A protein surface that mixes oily side chains with charged ones poses an awkward chemical problem: a binder must cover the nonpolar parts without stranding polar groups away from water or crowding like charges together. The target here, an HTH TetR-type domain-containing protein, offered such a site, mostly on helices, and the binder was a 93-residue minibinder. All structures and outcomes were computed rather than measured, so every effect on binding is a prediction.

Target sequence: MSSSVQRKRIRKDPAARRAEIVTTAAAVALAEGLECVTLRRIGEELAVRPGLISHYFPSAEELVAEAFGHAATAELDRLLPDAGGVAGEPEPDTATAGTAADGATPFGAAPSETAAGPLVRLRRFLGRTTGEEYDAISRLWINARHLSRYRPLLRERVARQEAAWRGRLEELIRDGVAADEFRTADPLGAAVQILVVLDGLGVHVNTVTPARPAAVLRMAHSTAERELGLPAGALDHPEPAEPSPS

Starting binder: SSVLHELLDLIVEARAALRRAERDVADADGDGDDGDRARARLRRARGIYQYLLSLFDSFMDYYDYRGPYLPPGSRAVRLTPEAGREFDEFRAS

Backbone model:
């Protein structure tokens, strides 16, 4: 054992190192734009030699596509967590660690946001995606869609993310139809209409506007209410109860 | 109806409000508090109208750019021919 000093040092295996690079690139993309995600810039952020990043990502275009995909997936998982949704079968070797047996949930496990019904989940989704906390993600989507015109790897990743977001929202809508909370013959079409309105409104998310008409502020909500057979106002979030960070 | 038709309806209302505010300024007694309030309403109405036009143009650019990628079975977000002509008149004026 000639030069090993591995006892105390944290060494990143290749997968952990790659994940660190992608996470760092996603943070730069959210803060500064995808155009700032370069092999040099990420090497500087991680205080590593220029060659290390290129070992994992031969081109900036690959890194940009991965950074976008990581950020968009992380946000989707935060906004529309899976509905607890394994196919129902607990695996014997993973199901029981530290949990109370017979149906009791350990105290300290917050009621999952996925335990809420479809209407409550959709209301939260719309409240978050129309709030100021979503501004960085809106800018990211605008930036990615623009650059995807010229960057094939990013274009492919944008298409996959669009499909993932549609699919997750469509699933929520189908659950709401099954629970008699929503009415629609076309859950996919409803999901598309809602996301298209959110995307269109997001184009102006950073425009300084002295006043926005109330109808524009609610346009995604009114679209969803109409598409899902809900009464006007059904999707209003009690906005004062969840103020944006100042 | 589609989101574009809803937005066009908002534009129609905003233009009418702008026209009323313009008339109120023209009819005000000049330098009084009533005139100052009329000019403030005009600035707000103009700002809202200009914002909605910009938003509509951004939606149109988005649909022109992304329209072909919409999944099969989705309802198209389109203006009726009548609404399209109405918006063209707004742009021309």
């Amino acid at each position: 054992m000639s030069s090993s000093v591995q006892r105390k040092r944290i060494r990143k295996d290749p997968a952990a190192r790659r994940a660190e690079i992608v996470t760092t690139a996603a943070a730069v993309a959210l803060a500064e734009g995808l155009e700032c995600v370069t092999l040099r810039r990420i090497g500087e952020e991680l205080a590593v030699r220029p060659g290390l990043i290129s070992h994992y990502f031969p081109s900036a275009e690959e890194l940009v596509a991965e950074a976008f995909g990581h950020a968009a997936t992380a946000e989707l998982d935060r906004l529309l967590p899976d509905a607890g949704g394994v196919a129902g079968e607990p695996e014997p070797d993973t199901a029981t660690a530290g949990t109370a047996a017979d149906g009791a949930t350990p105290f300290g496990a917050a009621p999952s946001e996925t335990a809420a019904g479809p209407l409550v989940r959709l209301r939260r989704f719309l409240g978050r995606t129309t709030g100021e906390e979503y501004d960085a993600i809106s800018r990211l989507w605008i930036n990615a869609r623009h650059l995807s015109r010229y960057r094939p790897l990013l274009r492919e990743r944008v298409a996959r993310q669009e499909a993932a977001w549609r699919g997750r929202l469509e699933e929520l809508i189908r659950d709401g139809v099954a629970a008699d909370e929503f009415r629609t013959a076309d859950p996919l079409g409803a999901a598309v209409q809602i996301l298209v309105v959110l995307d269109g409104l997001g184009v102006h998310v950073n425009t300084v506007t002295p006043a926005r008409p109330a109808a524009v502020l609610r346009m995604a909500h009114s679209t969803a209410e109409r598409e899902l057979g809900l009464p006007a106002g059904a999707l209003d979030h009690p906005e004062p109860a969840e103020p944006s960070p100042s | 109806s589609s989101v574009l038709h809803e937005l066009l309806d908002l534009i129609v209302e905003a233009r009418a409000a702008l026209r009323r505010a313009e008339r109120d300024v023209a009819d005000a007694d000049g330098d009084g508090d009533d005139g100052d309030r009329a000019r403030a309403r005009l600035r707000r109405a103009r700002g809202i109208y200009q914002y909605l036009l910009s938003l509509f143009d951004s939606f149109m650019d988005y649909y022109d750019y992304r329209g072909p990628y919409l999944p099969p079975g989705s309802r198209a977000v389109r203006l009726t021919p009548e609404a399209g002509r109405e918006f063209d008149e707004f742009r021309a004026s």

The starting binder, initially the best design so far, had no reliably modelled position on the target.

Against that design, V3A, L55Y and G73A in trial 1 were predicted to leave a poorer binder. They shortened a side chain in the binder's first helix, enlarged one in its second and stiffened a loop. Neither version docked convincingly, so no contacts could explain the decline.

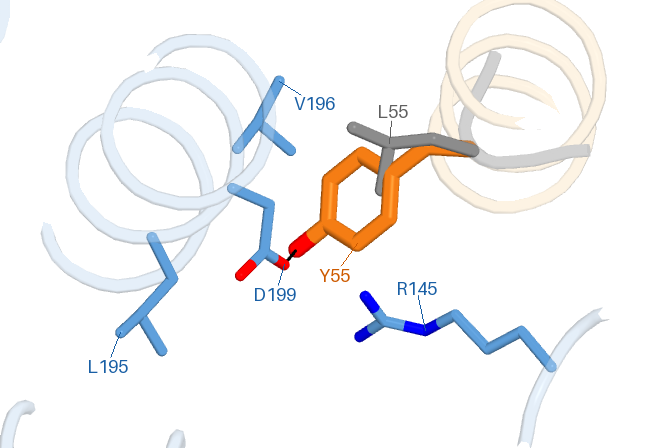
L55Y in superimposed designs near target Arg145, Leu195, Val196 and Asp199, with the old side chain gray, the new one orange and target residues blue. These views use one predicted model apiece and draw its polar contacts as dashes; the discussion ignores those that don't recur across predictions.

Benchmarked against the start, the S54A variant of trial 2 ranked lower for predicted binding. The substitution removed a hydroxyl from the second helix, but the placement remained uncertain and the cause unknown.

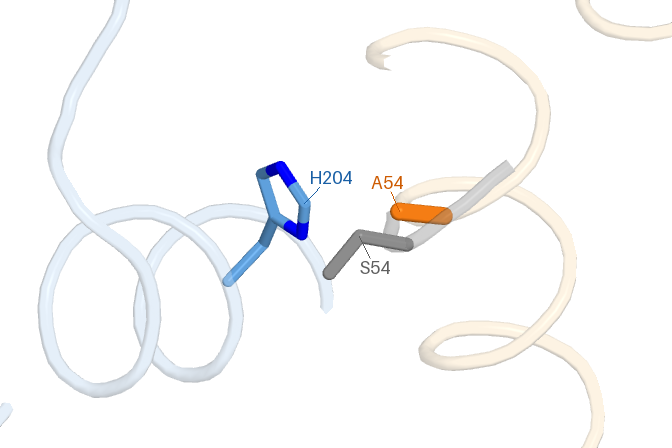
S54A beside target His204.

Following Y69R in trial 3, the binder was expected to bind more weakly. A flexible positive side chain replaced an aromatic ring late in the second helix, again without a trustworthy complex to interpret.

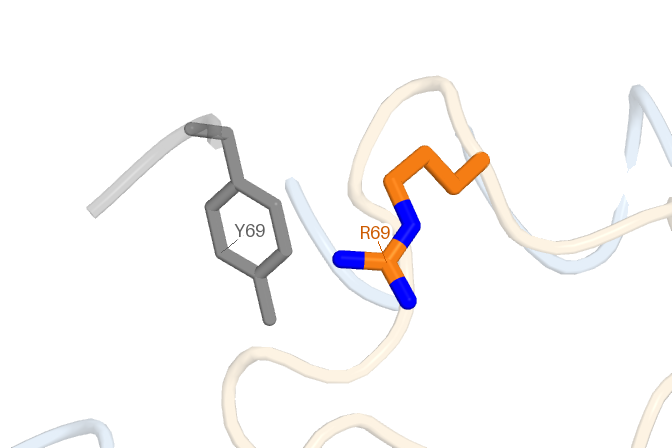
Y69R in superimposed designs, with no target residue near enough to draw.

Trial 4 combined E6R, I48A and Y62K, and the model marked the result as probably a worse binder. It added positive charge to the first two helices and removed bulk from the second. No dependable binding position emerged, and the starting design stayed in place.

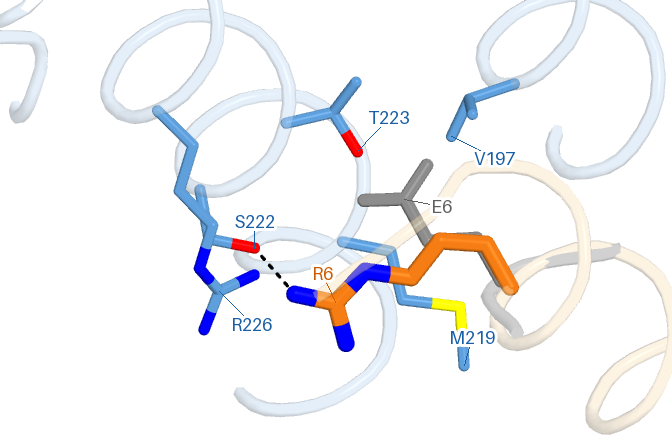
E6R in superimposed designs near target Val197, Met219, Ser222, Thr223 and Arg226.

Grafting R44E, Y62F and P71R onto the start in trial 5 greatly improved its predicted grip. A well-defined complex appeared. The binder's Phe62, in the second helix, lay against target Arg145, Val196, Asp199, Gly200 and Val203. Glycine has no side chain and leaves room for a ring, which may have settled there more easily without tyrosine's hydroxyl. In the following loop, the binder's Arg71 formed a salt bridge with target Asp186, while its Glu44 only grazed Pro210 and Ala211. The credit could not be divided, and all three substitutions were carried forward.

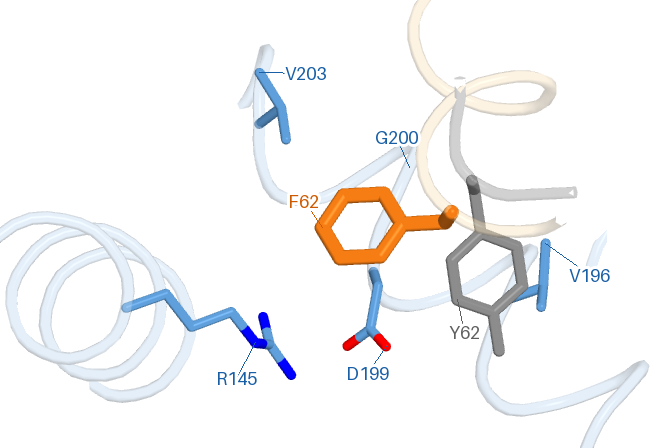
Y62F in superimposed designs among target Arg145, Val196, Asp199, Gly200 and Val203.

Against this new best design, L7I, L10F and F62H in trial 6 were predicted to leave a far poorer binder. In the binder's first helix, Leu7 had brushed target Met219 and Leu10 had rested on Ala215. Both were reshaped just as Phe62 gave way to a smaller, more polar ring. The defined complex vanished, and any of these changes could have been responsible.

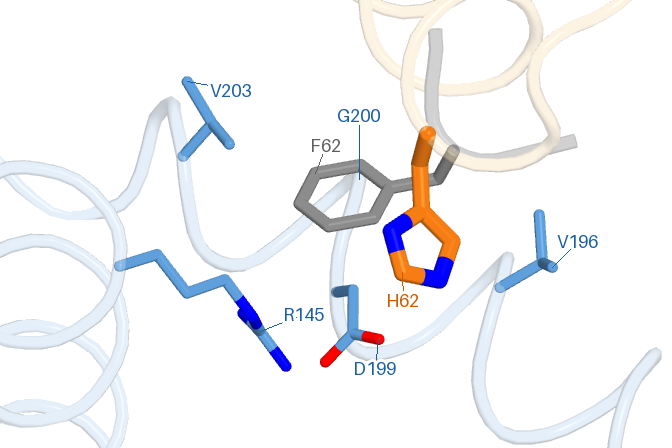
F62H in superimposed designs among target Arg145, Val196, Asp199, Gly200 and Val203.

The L7F variant of trial 7 ranked far below the best design so far for predicted binding. This substitution alone abolished reliable docking, although leucine had made only slight contact with target Met219. Perhaps the ring did not fit, or it disturbed the packing between the binder's own helices. A light contact did not mean that a position was free to change.

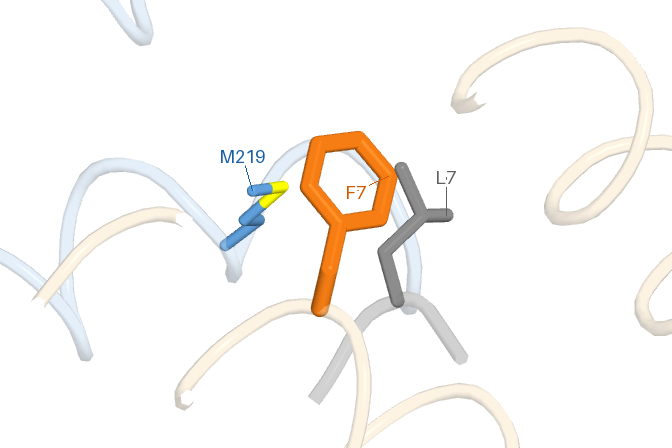
L7F beside target Met219.

Following R66H in trial 8, the binder was expected to bind about as strongly as before. Its Arg66, in the second helix, had formed salt bridges with target Glu162 and Asp199 and lain along Val192, Leu195 and Val196, but it also sat near the positive Arg145 and Arg166. Histidine kept contact with the valines and hydrogen-bonded to Asp199, while the binder's Phe62 slipped off Val196. Relief from repulsion may have offset the lost salt bridges and packing. The substitution was not kept.

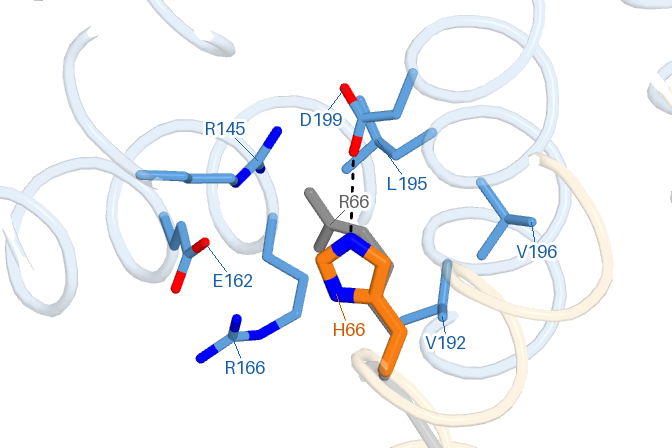
R66H among target Arg145, Glu162, Arg166, Val192, Leu195, Val196 and Asp199.

Trial 9 brought F59I, F62Y and R71P, giving what was computed to be a much worse binder. The binder's Phe59 had covered target Val197, Gly200, Leu201 and Met219, a nonpolar patch suited to a broad ring. That ring was removed while positions 62 and 71 reverted to their starting residues, restoring the hydroxyl and removing the charge that paired with target Asp186. As at the start, no credible complex formed.

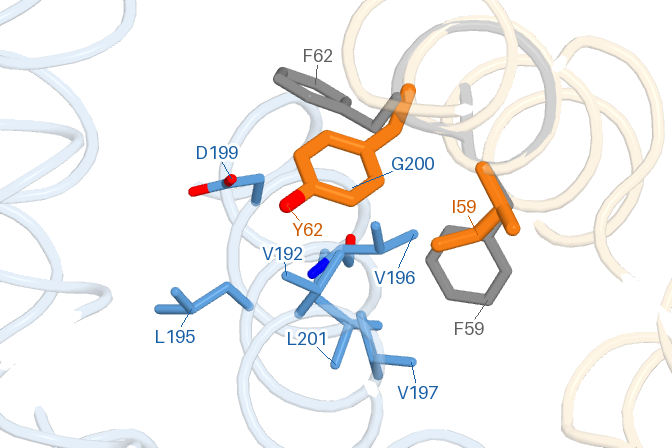
F62Y and F59I in superimposed designs near target Val192, Leu195, Val196, Val197, Asp199, Gly200 and Leu201.

Introducing Y63F, R71Q and R75S in trial 10 loosened the modelled grip. The binder's Phe63 still lay on target Gln193 and Val196 and now reached Val192, but it lacked tyrosine's hydrogen bond to Gln193. Gln71 lost the salt bridge to target Asp186, and Ser75, in the third helix, lost a faint contact with Gln193. The hydrogen bond from binder Tyr65 to target Glu162 also disappeared. Fresh contacts elsewhere, including a backbone hydrogen bond between binder Val3 and Gln193, apparently did not compensate.

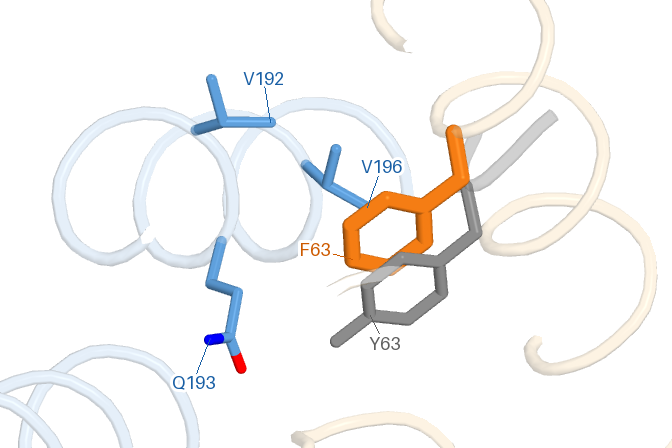
Y63F beside target Val192, Gln193 and Val196.

Against the best design so far, I48L, L55N and F62W in trial 11 were predicted to leave a much poorer binder. Along the binder's second helix, Ile48 had met target Pro210 and Pro213, and Leu55 had nestled against Leu201, His204 and Val216. A polar amide in that largely oily setting, or an oversized ring at position 62, could explain why the variant no longer docked convincingly, but neither was tested alone.

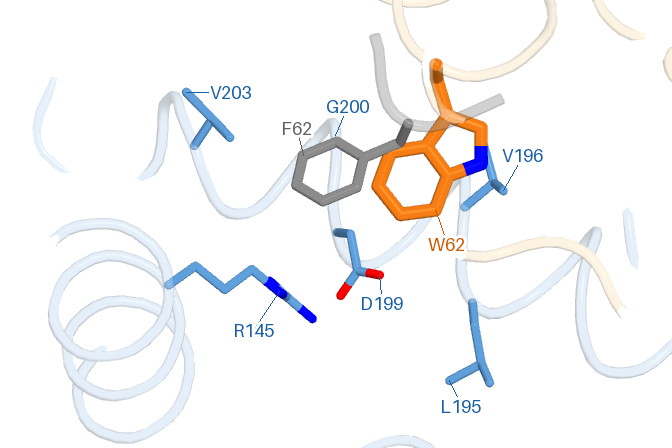
F62W in superimposed designs among target Arg145, Leu195, Val196, Asp199, Gly200 and Val203.

With L55V alone, the variant of trial 12 ranked far lower for predicted binding. Valine still touched target His204 but no longer reached Leu201 or Val216. Farther along the helix, binder Tyr65 and Arg66 lost packing, and Tyr69 lost its hydrogen bond to target Arg166. Being nonpolar was apparently not enough: leucine's length and shape seemed to help seat the whole helix.

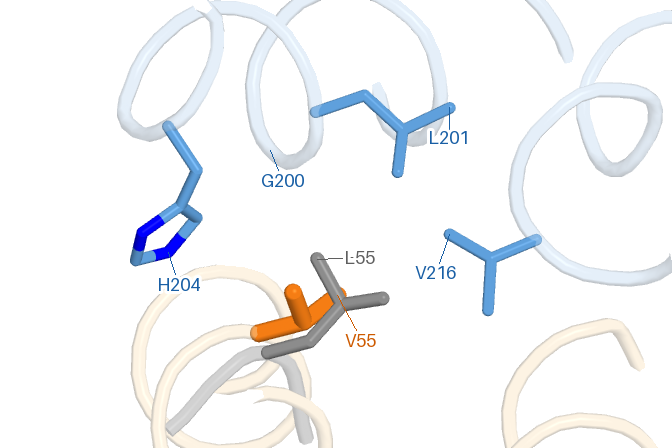
L55V near target Gly200, Leu201, His204 and Val216.

Following E44K, F62S and Y63I in trial 13, the binder was expected to bind far more weakly. Its Ser62 hydrogen-bonded to target Asp199 but left Arg145, Gly200 and Val203 untouched. Ile63 kept target Val196 and lost Gln193, and Lys44 found no lasting partner. Binder Tyr65 and Tyr69 also lost their hydrogen bonds to the target. The new polar contact seemed a poor exchange for the coverage the rings had provided.

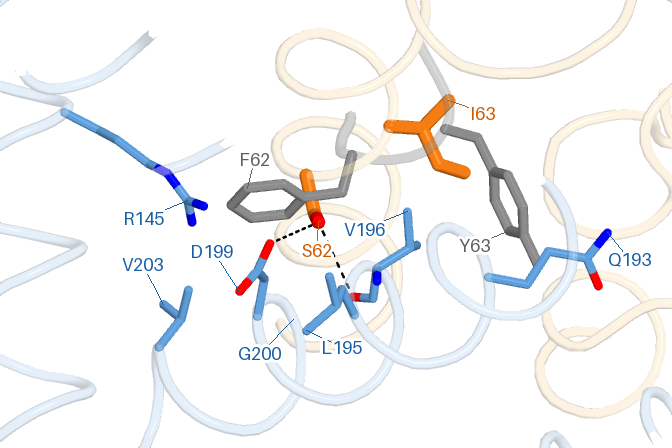
F62S and Y63I near target Arg145, Gln193, Leu195, Val196, Asp199, Gly200 and Val203.

Trial 14 combined I48F, S54A and R66Y, and the model marked the result as probably a better binder. The binder's Tyr66 kept arginine's packing on target Val192, Leu195 and Val196 and hydrogen-bonded to Asp199, without placing a positive charge near Arg145 and Arg166. Phe48 stayed on target Pro213 and traded Pro210 for Val216, which binder Leu55 released. Ala54 made a backbone hydrogen bond with target His204, which serine had only skimmed. Because S54A alone had fared worse in the starting design, it was either helped by its new context or carried by its companions. All three substitutions were retained.

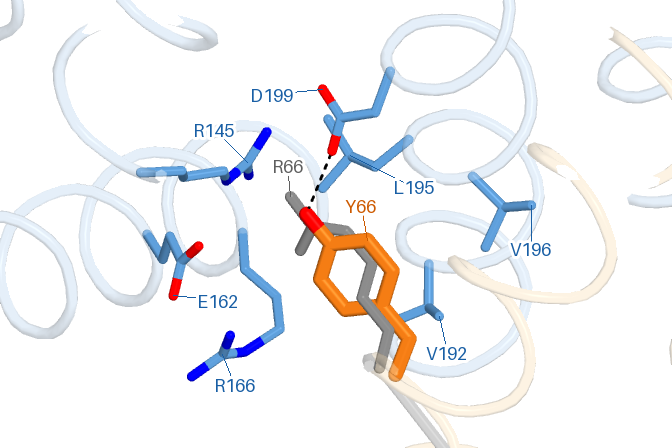
R66Y among target Arg145, Glu162, Arg166, Val192, Leu195, Val196 and Asp199.

Grafting L55A, Y63E and Y66F onto that design in trial 15 greatly loosened its predicted grip, and no reliable complex remained. Alanine was probably too short to reach target Leu201, glutamate put a charge where a ring had covered Val196, and phenylalanine had no hydroxyl to offer Asp199. Their separate costs were unresolved.

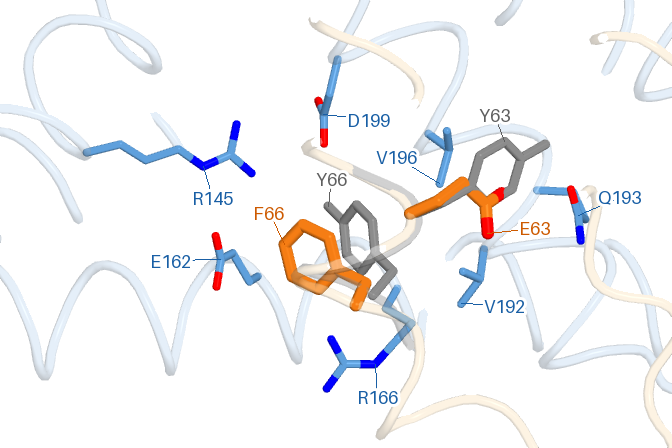
Y66F and Y63E in superimposed designs near target Arg145, Glu162, Arg166, Val192, Gln193, Val196 and Asp199.

Against the best design so far, T80V in trial 16 was predicted to leave a better binder. It swapped a hydroxyl for a methyl group in the binder's third helix. Neither residue made lasting contact with the target, so the contacts did not explain the gain, though an effect on the binder's own fold was possible. The substitution was kept.

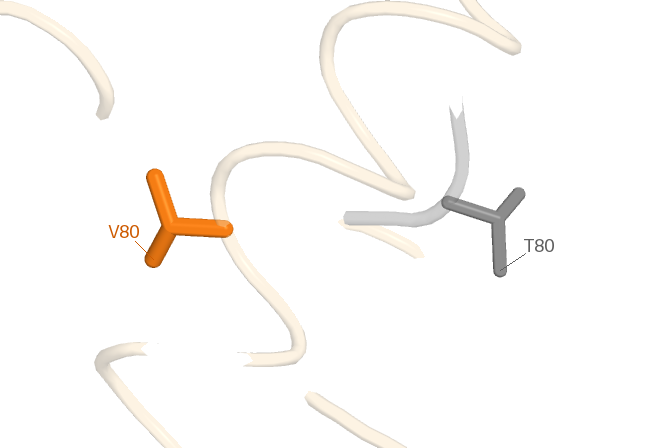
T80V in superimposed designs, with no target residue near enough to draw.

Benchmarked against that design, the L70P variant of trial 17 ranked far lower for predicted binding. Leu70, in the loop after the binder's second helix, had rested on target Val192. Proline met Val196 instead, and the binder shifted. Its Phe59 gained contact with Val196, but Leu10 left target Ala215, Phe62 left Gly200, and Tyr63 lost its hydrogen bond to Gln193. Proline's constrained backbone may have bent the loop and displaced the helices.

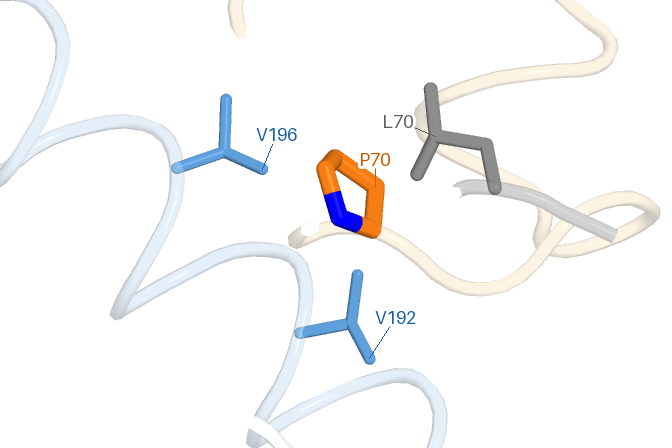
L70P in superimposed designs beside target Val192 and Val196.

The best design overall came from trial 16 and carried R44E, I48F, S54A, Y62F, R66Y, P71R and T80V. It had a well-defined modelled interface and was predicted to bind far better than the start.

Final binder: SSVLHELLDLIVEARAALRRAERDVADADGDGDDGDRARARLREARGFYQYLLALFDSFMDFYDYYGPYLRPGSRAVRLVPEAGREFDEFRAS

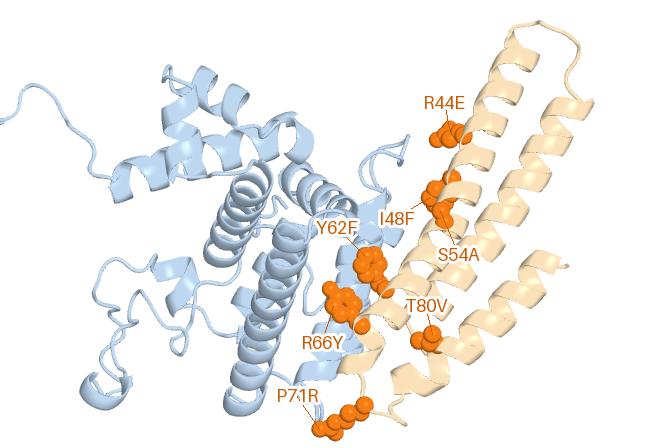
The whole final complex, with the target pale blue, the binder pale orange and side chains that differ from the start as orange spheres.

For this target, the predictions favored a helix laying large nonpolar side chains across the site: binder Phe48 on target Pro213, Leu55 on Leu201, Phe59 over Val197 and Gly200, and Phe62 over Val196, Gly200 and Val203. Where nonpolar and polar groups met, they favored tyrosines able to pack and hydrogen-bond at once, with binder Tyr63, Tyr65, Tyr66 and Tyr69 engaging target Gln193, Glu162, Asp199 and Arg166, respectively. The binder's Leu7 and Leu10 covered target Met219, and its Leu70 covered Val192. Its Glu6, Arg71 and Arg75 supplied complementary charges for target Arg226, Asp186 and Glu227, although several of these roles rested on modelled contacts alone.

The clearest things to avoid, each tested singly, were phenylalanine at binder position 7, the shorter valine at 55 and proline at 70. Combined substitutions also argued, less directly, against replacing Phe62 with a polar or larger residue and against giving up Tyr63 or the salt bridge from Arg71.